# Designing a nanobody against a pyridoxamine 5'-phosphate oxidase N-terminal domain-containing protein

Our target is a pyridoxamine 5'-phosphate oxidase N-terminal domain-containing protein, or possibly one domain of it. Its binding site spans helices, strands and loops, mixing aromatic and charged side chains.

Target sequence: MNKNLRKLIKEYLQEAKMMQLATSLDNMPWICNVWFAADSDLNIYWFSSTTRKHSKDILKNPNVAAAIVLPQSPKDTPRGIQLKGTAKVLDDQKDVDKAIAVYKYRIFPMETIEKFMKDPEFPHKFYKIKPSQIVLFDGVNFPEKWRQELNL

Starting nanobody: DVQLVESGGGLVQAGGSLRLSCAASGFTGITPLWYWGRQAPGKGREWVSGIIPFEGDTAYASSVKGRFTISRDNAKNTLYLQMNNLKPEDTALYYCVKRELPSSGGSSGGNAIEYWGQGTQVTVSS

Co-folded model of the target and the binder:
């Protein structure tokens, strides 16, 4: 059960490229879109300027949620992911190298990553979510119960 | 039928300015990155400046920071590079690259695809 569910979640995360990331600070929520990539352990990486609100929120409150909705028509059953977990900025070089390896072929080429990281005005960094729960919505594989939870 | 067409190159004296354009047509996907590169004679390709269209964030190579400005006109689907205070070492073929996510990437989960323009020549004389 968990092995099959984990495999489906990986497939959805490989299919999708954009995620709706929710952050909060002082009991005030914020939501934004980020281009993301996931690793085989279901960790989620994205690349953002340190000057953005979601980047600043994470420094004060690492608790995050996200939604990923894949293309679907009104006639289809739902296809998507919801998750919660903790986020952090990556400063350790081993963590940064891992994020680059996961991210660089999916969204941006390596040279673009380097240039955005080095911009003195709007430096970009990698961020990582370690999910604590992932919810898959998949009515094709789970026609009796579309909503499937994976606790990590 | 996708197409990228650069224009605005030419011959200019050192200290001068040029504005390059990259007009895009036929694209139906999502563009996470649109950027300028250049290739001087006998040299490898060099990344010059890029923009993330969704967020509007920009970045520049250190050799052009403060002299070049990248921008985009959404209505004209055109990328620009304003080049000021040009130097002889800026002489190169300038090309734009539009990095696209496949519109039907569901089964493949595929990586982004790059489309390249043919380039426009910039020659800066002493």
């Amino acid at each position: 059960m968990n092995k099959n569910l984990r495999k489906l979640i990986k497939e959805y995360l490989q299919e999708a490229k954009m995620m709706q990331l929710a952050t909060s600070l002082d009991n005030m929520p914020w939501i934004c879109n980020v281009w993301f990539a996931a690793d085989s352990d279901l960790n989620i990486y994205w690349f953002s300027s340190t000057t953005r609100k979601h980047s600043k929120d994470i420094l004060k409150n690492p608790n995050v949620a996200a939604a990923i909705v894949l293309p679907q028509s009104p006639k289809d059953t739902p296809r998507g992911i919801q998750l919660k977990g903790t986020a952090k900025v990556l400063d350790d070089q081993k963590d940064v190298d891992k994020a680059i390896a996961v991210y660089k072929y999916r969204i941006f080429p390596m040279e673009t990553i380097e240039k955005f990281m080095k911009d003195p005005e709007f430096p970009h960094k990698f961020y990582k979510i370690k999910p604590s729960q992932i919810v898959l919505f998949d009515g094709v594989n789970f026609p009796e119960k579309w909503r499937q939870e994976l606790n990590l | 039928d996708v197409q990228l067409v650069e224009s605005g190159g030419g011959l200019v004296q050192a200290g001068g300015s040029l504005r390059l354009s990259c007009a895009a047509s036929g694209f139906t996907g999502i563009t996470p990155l649109w950027y300028w590169g250049r290739q001087a004679p006998g040299k490898g390709r060099e990344w010059v400046s890029g923009i993330i269209p969704f967020e509007g964030d920009t970045a520049y190579a250190s050799s052009v920071k403060g002299r070049f400005t990248i921008s985009r006109d959404n209505a004209k689907n055109t990328l620009y590079l304003q080049m000021n205070n040009l130097k002889p070492e800026d002489t190169a073929l300038y090309y734009c690259v539009k990095r696209e996510l496949p519109s039907s990437g569901g089964s493949s989960g595929g990586n982004a695809i790059e489309y390249w323009g043919q380039g426009t020549q910039v020659t800066v004389s002493s």

Every structure and binding effect described here comes from computation rather than measurement. Residues are numbered sequentially along each chain, not by an antibody scheme. Each round mutates the parent, the best nanobody so far, and mutations carry forward only when the variant becomes the new parent.

## Round 1: E114Y

Glu114, in the binder's CDR3 loop, only grazes target Pro109. What happens if it becomes tyrosine?

Prediction: Binding diminishes sharply, and no reliable complex emerges. So slight an original contact does not explain the loss.

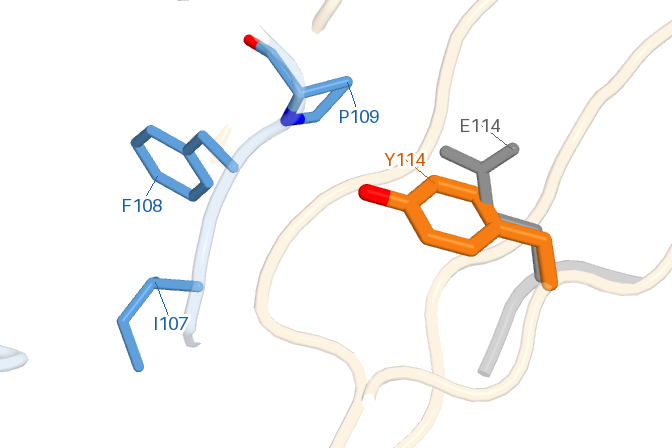
E114Y overlaid on the parent's pose near target Ile107, Phe108 and Pro109, with the old side chain gray, the new one orange and target residues blue. The close-ups each come from a single predicted structure, whose polar contacts are dashed; the text counts only contacts that most of the models share.

## Round 2: A59M, R99I and N111I

Ala59 in CDR2 rests against target Lys115 and Phe116. In CDR3, Arg99 lies along the target's Ile107–Pro109 loop and hydrogen-bonds to its backbone, while Asn111 brushes target Tyr105 and Arg106. How do a methionine and two isoleucines fare?

Prediction: Together they greatly diminish binding, leaving the pose uncertain. Crowding or a lost hydrogen bond could contribute, but the effects cannot be separated here.

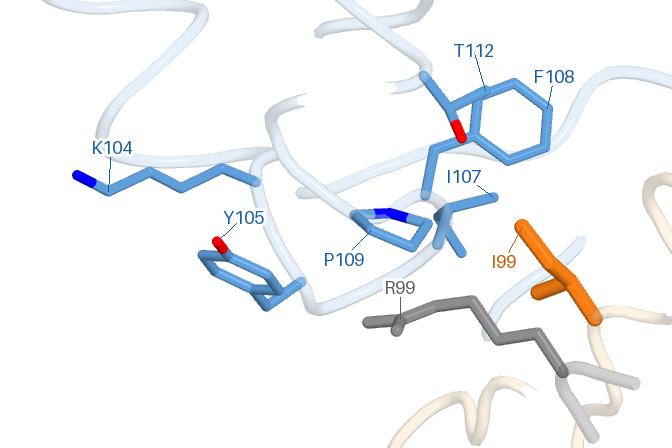
R99I beside target Ile107, Phe108 and Pro109.

## Round 3: I52V, L101K and N111W

Ile52 in CDR2 meets target Phe108 and Phe116, Leu101 in CDR3 meets target Lys17 and Trp35, and Asn111 skims target Tyr105 and Arg106. What do valine, lysine and tryptophan do in their places?

Prediction: Binding falls steeply, with no dependable pose. One possible cause is repulsion between the new lysine and target Lys17.

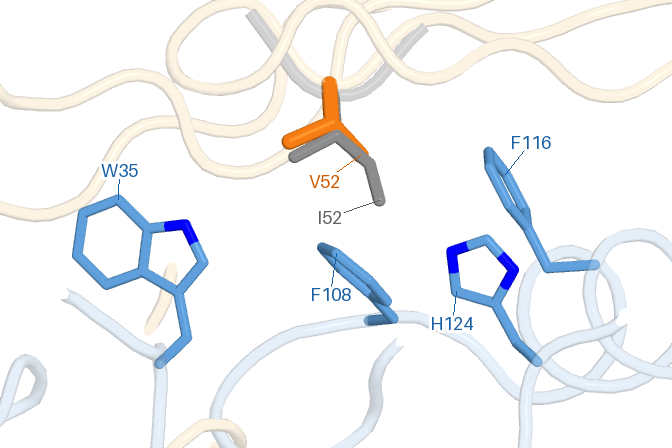
I52V overlaid on the parent's pose near target Phe108 and Phe116.

## Round 4: G50S, A59S and L101N

Gly50 in CDR2 just reaches target Phe116, Ala59 contacts target Lys115 and Phe116, and Leu101 leans on target Lys17 and Trp35. What if all three become polar?

Prediction: Binding is strongly diminished, and the binder cannot be placed reliably. Polar groups may shed water against these aromatic rings without gaining hydrogen bonds in return.

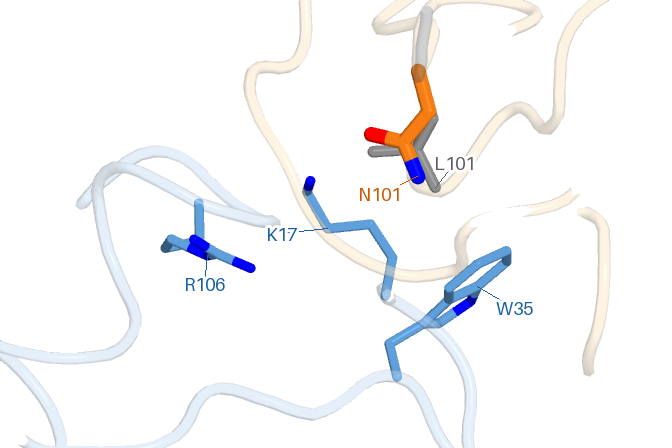
L101N overlaid on the parent's pose near target Lys17, Trp35 and Arg106.

## Round 5: E100D and G109S

In CDR3, Glu100 has no lasting target contact, and Gly109 only brushes target Gln14 and Arg106. What comes of a shorter acid and a serine?

Prediction: The pair boosts binding and gives us a new parent. Neither new residue touches the target steadily, but binder Pro32 gains contact with target Ile107. The benefit may be indirect, perhaps through loop shape.

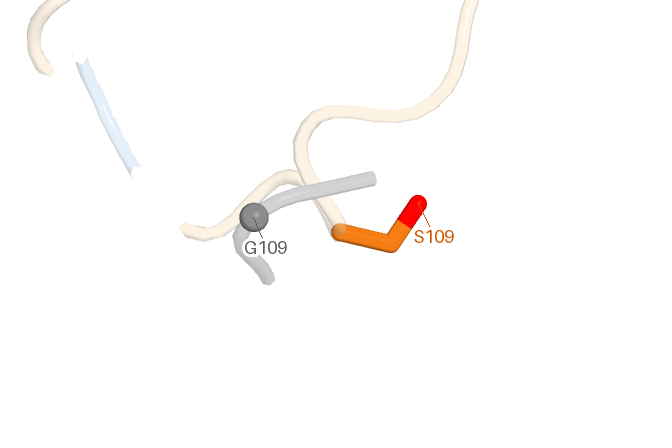
G109S, with the old binder overlaid on the new pose and no target residue close enough to draw.

## Round 6: I52E and G105S

Ile52 sits against target Phe108 and Phe116, while Gly105 in CDR3 has no steady partner. How does the binder respond to glutamate and serine?

Prediction: Binding diminishes severely, and no trustworthy pose remains. The likelier cause is glutamate, since burying a charge against phenylalanines is costly.

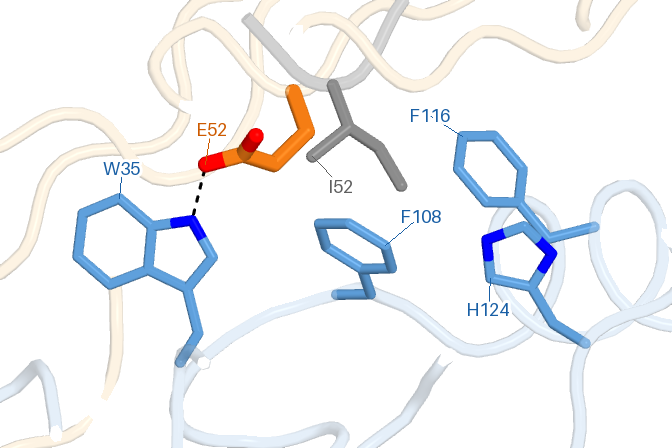
I52E among target Trp35, Phe108, Phe116 and His124.

## Round 7: F54L

Phe54 in CDR2 lies on the target's strand residues Met18 and Asn33. What if leucine replaces the ring?

Prediction: This single mutation boosts binding and is carried forward. Leu54 keeps both contacts and adds target Trp35, suggesting that a branched side chain fits this surface better than a flat ring.

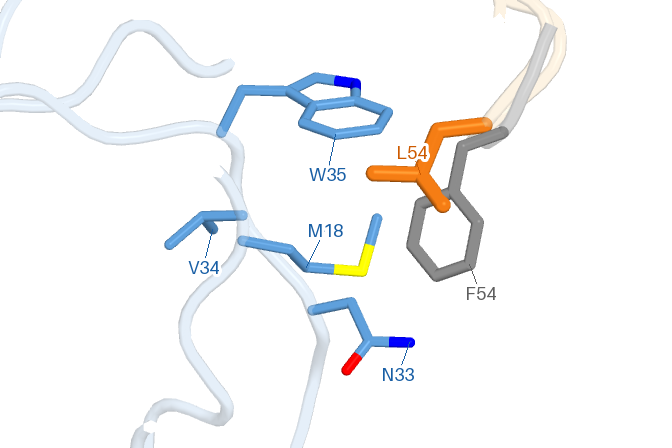
F54L beside target Met18, Asn33, Val34 and Trp35.

## Round 8: I52M, P53I and R99Y

Ile52 touches target Phe108 and Phe116, neighbouring Pro53 has no steady contact, and Arg99 lines the target's Ile107–Pro109 loop, bonding to its backbone. What follows from methionine, isoleucine and tyrosine?

Prediction: Binding gets a boost, and all three enter the parent. Met52 additionally reaches target Phe47 and His124, Ile53 makes no steady contact, and Tyr99 keeps the loop packing without the hydrogen bond. Binder Asp57 regains a hydrogen bond to target His124, and binder Ala112 adds a backbone bond to target Tyr105. Methionine's flexible reach may help, though no mutation can be credited alone.

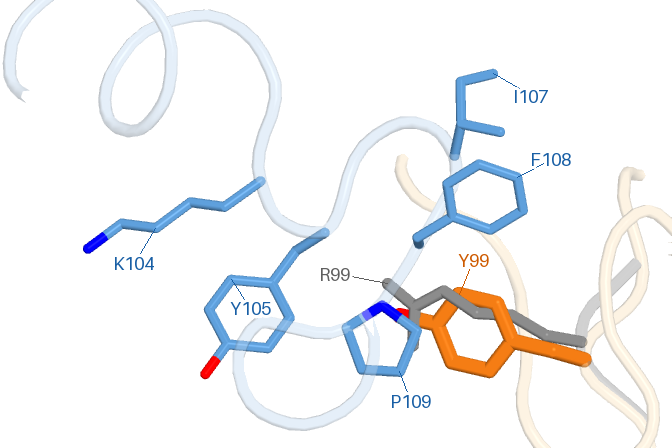
R99Y beside target Tyr105, Ile107, Phe108 and Pro109.

## Round 9: L54F, A59L and Y99R

Leu54 covers target Met18, Asn33 and Trp35, Ala59 meets target Phe116, and Tyr99 lines the target's Ile107–Pro109 loop. What if we restore two original residues and put leucine at 59?

Prediction: The combination sharply diminishes binding, with no convincing pose. Undoing F54L probably costs something, and Leu59 may crowd the target helix.

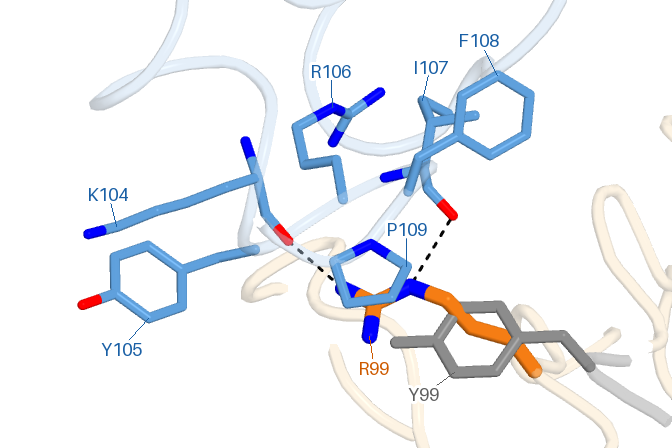
Y99R alongside target residues Lys104 through Pro109.

## Round 10: M52L and Y99R

Met52 contacts target Phe47, Phe108, Phe116 and His124, and Tyr99 rests on the target's Ile107–Pro109 loop. How do leucine and arginine compare?

Prediction: Binding is about the same, so the parent stays. Leu52 loses target Phe47, while Arg99 keeps the loop packing and hydrogen-bonds to the backbone of target Lys104 and Ile107. These changes may offset each other, and arginine now looks a less likely cause of round 9's loss.

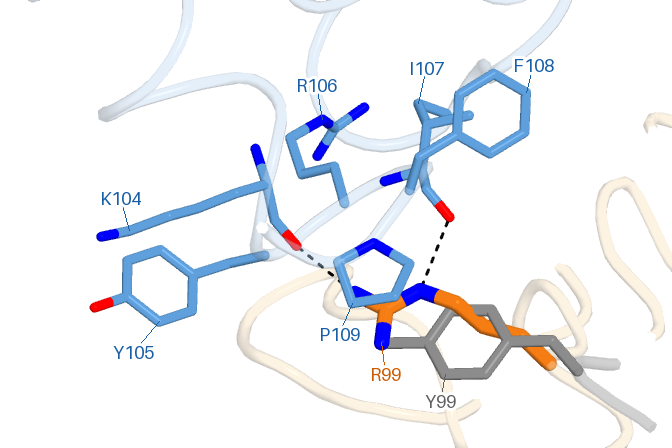
Y99R near target Lys104, Ile107, Phe108 and Pro109.

## Round 11: G56D, D57Q and Y99A

In CDR2, Gly56 grazes target Arg52, while Asp57 forms a salt bridge with that arginine and a hydrogen bond with target His124. Tyr99 covers the target's Ile107–Pro109 loop. What if the acid moves to 56, glutamine takes 57 and alanine takes 99?

Prediction: Binding diminishes. Gln57 touches target Phe116, Phe122 and His124 but makes neither polar link. Asp56 and Ala99 have no steady contacts, and binder Ala112 loses its bond to target Tyr105. The relocated acid apparently cannot replace the bridge, though lost loop packing may matter too.

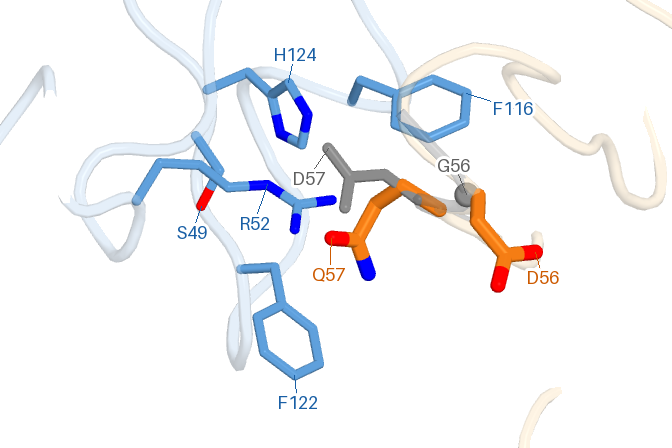
D57Q and G56D near target Arg52, Phe116, Phe122 and His124.

## Round 12: G56V and D57N

Again we start with Gly56 brushing target Arg52, and Asp57 engaging target Arg52 and His124. What do valine and asparagine change?

Prediction: They greatly diminish binding. Neutral Asn57 keeps the histidine bond but has no salt bridge. Binder Leu54 gains target Val34, yet framework Trp47 loses its hydrogen bond to target Thr112 and its contact with Phe116, and framework Lys65 loses its bridge to target Asp119. Removing the charge or the flexible glycine may shift the whole binder.

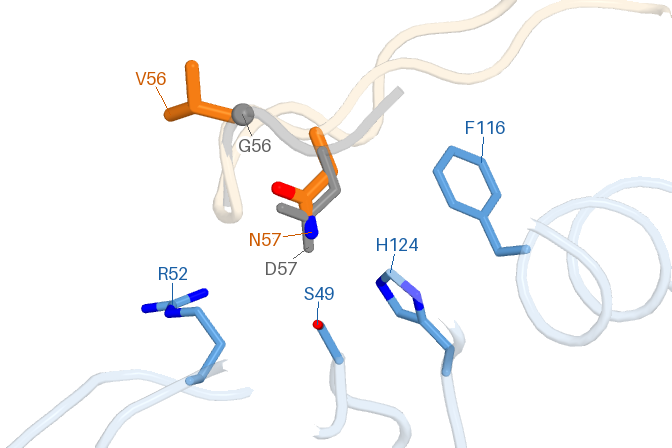
D57N and G56V near target Ser49, Arg52 and His124.

## Round 13: G105S

Gly105 makes no lasting contact with the target. What does serine do by itself?

Prediction: Binding is essentially unchanged, and the parent stands. Ser105 finds no steady partner either, which points to I52E as the problem in round 6, although the parent then was different.

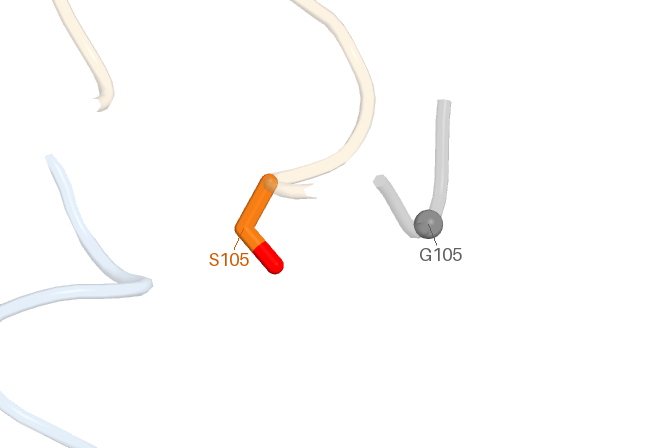
G105S, with the old binder overlaid on the new pose and no target residue within drawing range.

## Round 14: A59W

Ala59 sets its methyl group against Phe116 on a target helix. How does tryptophan fare there?

Prediction: Binding diminishes steeply. Trp59 touches target Lys115 and Phe116, and binder Leu33, Leu54 and Glu55 gain contacts. However, Leu33 leaves target Pro109 and Thr112, and binder Trp47 loses its bond to that threonine. The large ring seems to displace the binder, so added contacts need not mean a better fit.

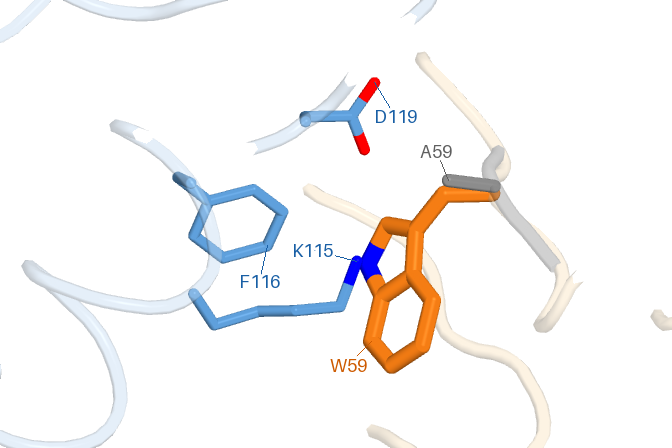
A59W near target Lys115, Phe116 and Asp119, with the old binder overlaid on the new pose.

## Round 15: G110E

Gly110 in CDR3 hydrogen-bonds through its backbone to target Lys17. What does an acidic side chain do here?

Prediction: Binding holds roughly level, and the mutation is not kept. Glu110 retains the backbone bond without forming a salt bridge, while binder Ala112 loses its backbone bond to target Arg106. Nearby opposite charges do not necessarily pair.

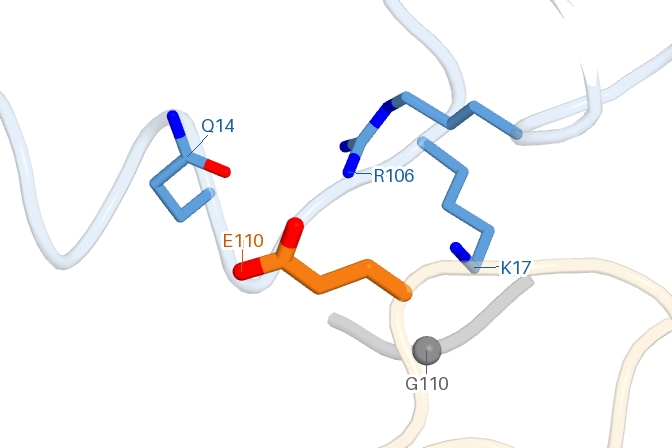
G110E near target Gln14, Lys17 and Arg106.

## Round 16: G50E

Gly50 lies at the edge of contact with target Phe116. What happens with glutamate?

Prediction: Binding is drastically diminished, and the pose becomes unreliable. There is probably little room for a long, charged side chain beside that ring.

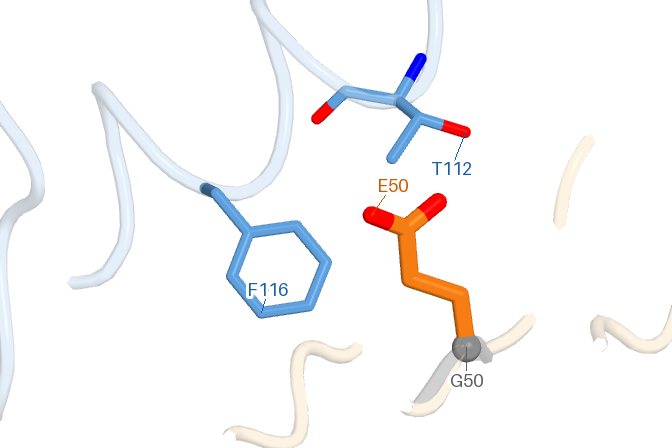
G50E overlaid on the parent's pose near target Thr112 and Phe116.

## Round 17: Y99I

Tyr99 spans target Ile107, Phe108 and Pro109. How does isoleucine compare?

Prediction: Binding scarcely changes, and the parent keeps tyrosine. Ile99 retains only target Pro109, but binder Leu101 picks up target Ile107, perhaps compensating.

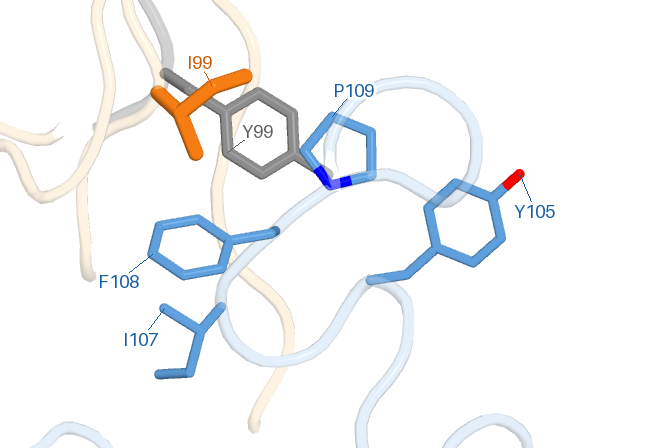
Y99I beside target Tyr105, Ile107, Phe108 and Pro109.

## Round 18: A59M

Ala59 rests on target Phe116. What about methionine, which is long but flexible?

Prediction: It sharply diminishes binding, despite touching target Lys115, Phe116 and Asp119. As with tryptophan, bulk is the likely trouble, and it may also have contributed in rounds 2 and 9.

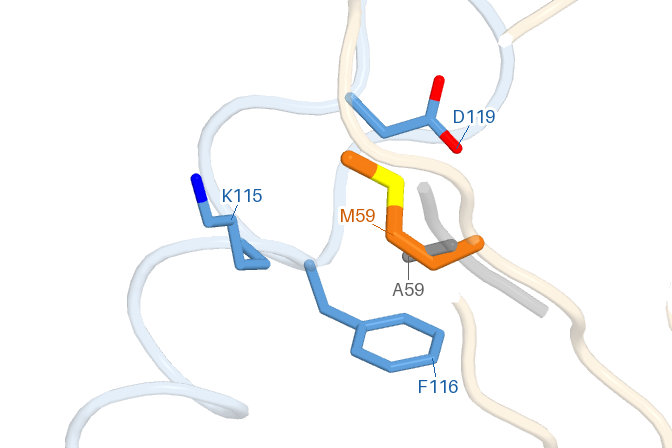
A59M beside target Lys115, Phe116 and Asp119.

## The resulting nanobody

The best design is the one from round 8, carrying I52M, P53I, F54L, R99Y, E100D and G109S. Together these are predicted to boost binding greatly over the start, with moderate confidence in the modelled interface.

Final sequence: DVQLVESGGGLVQAGGSLRLSCAASGFTGITPLWYWGRQAPGKGREWVSGIMILEGDTAYASSVKGRFTISRDNAKNTLYLQMNNLKPEDTALYYCVKYDLPSSGGSSSGNAIEYWGQGTQVTVSS

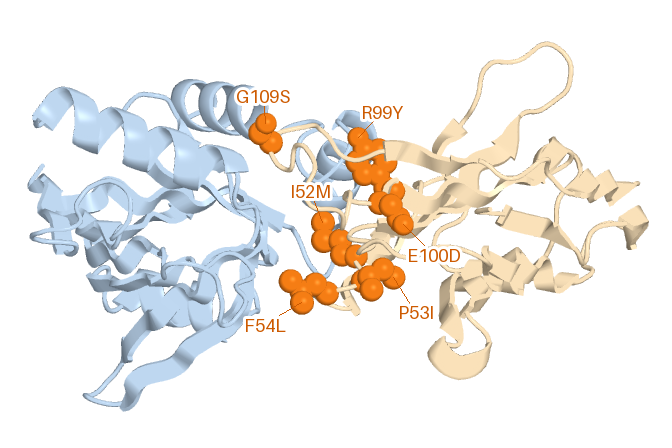
The whole final complex, with the target pale blue, the binder pale orange and side chains that differ from the start as orange spheres.

## What does this target want from a binder?

The predictions favor well-fitted hydrophobic side chains against the target's aromatic surface. In the binder, that means methionine or possibly leucine at 52, facing target Phe108 and Phe116, and leucine at 54, facing target Met18 and Trp35. Binder position 99 is more permissive: tyrosine, isoleucine and, alongside M52L, arginine all serve against the target loop.

They also favor keeping binder Gly56 and Asp57 together, with the acid engaging target Arg52 and His124. The binder's Ile30, Pro32, Leu33, Trp47 and Leu101 supply further packing, Lys65 a salt bridge, and Gly110 and Ala112 backbone hydrogen bonds, though most of these were never varied.

Above all, the predictions favor keeping binder Gly50 and Ala59 small beside target Phe116, and avoiding bulk at 59 and glutamate at 50 or, probably, 52.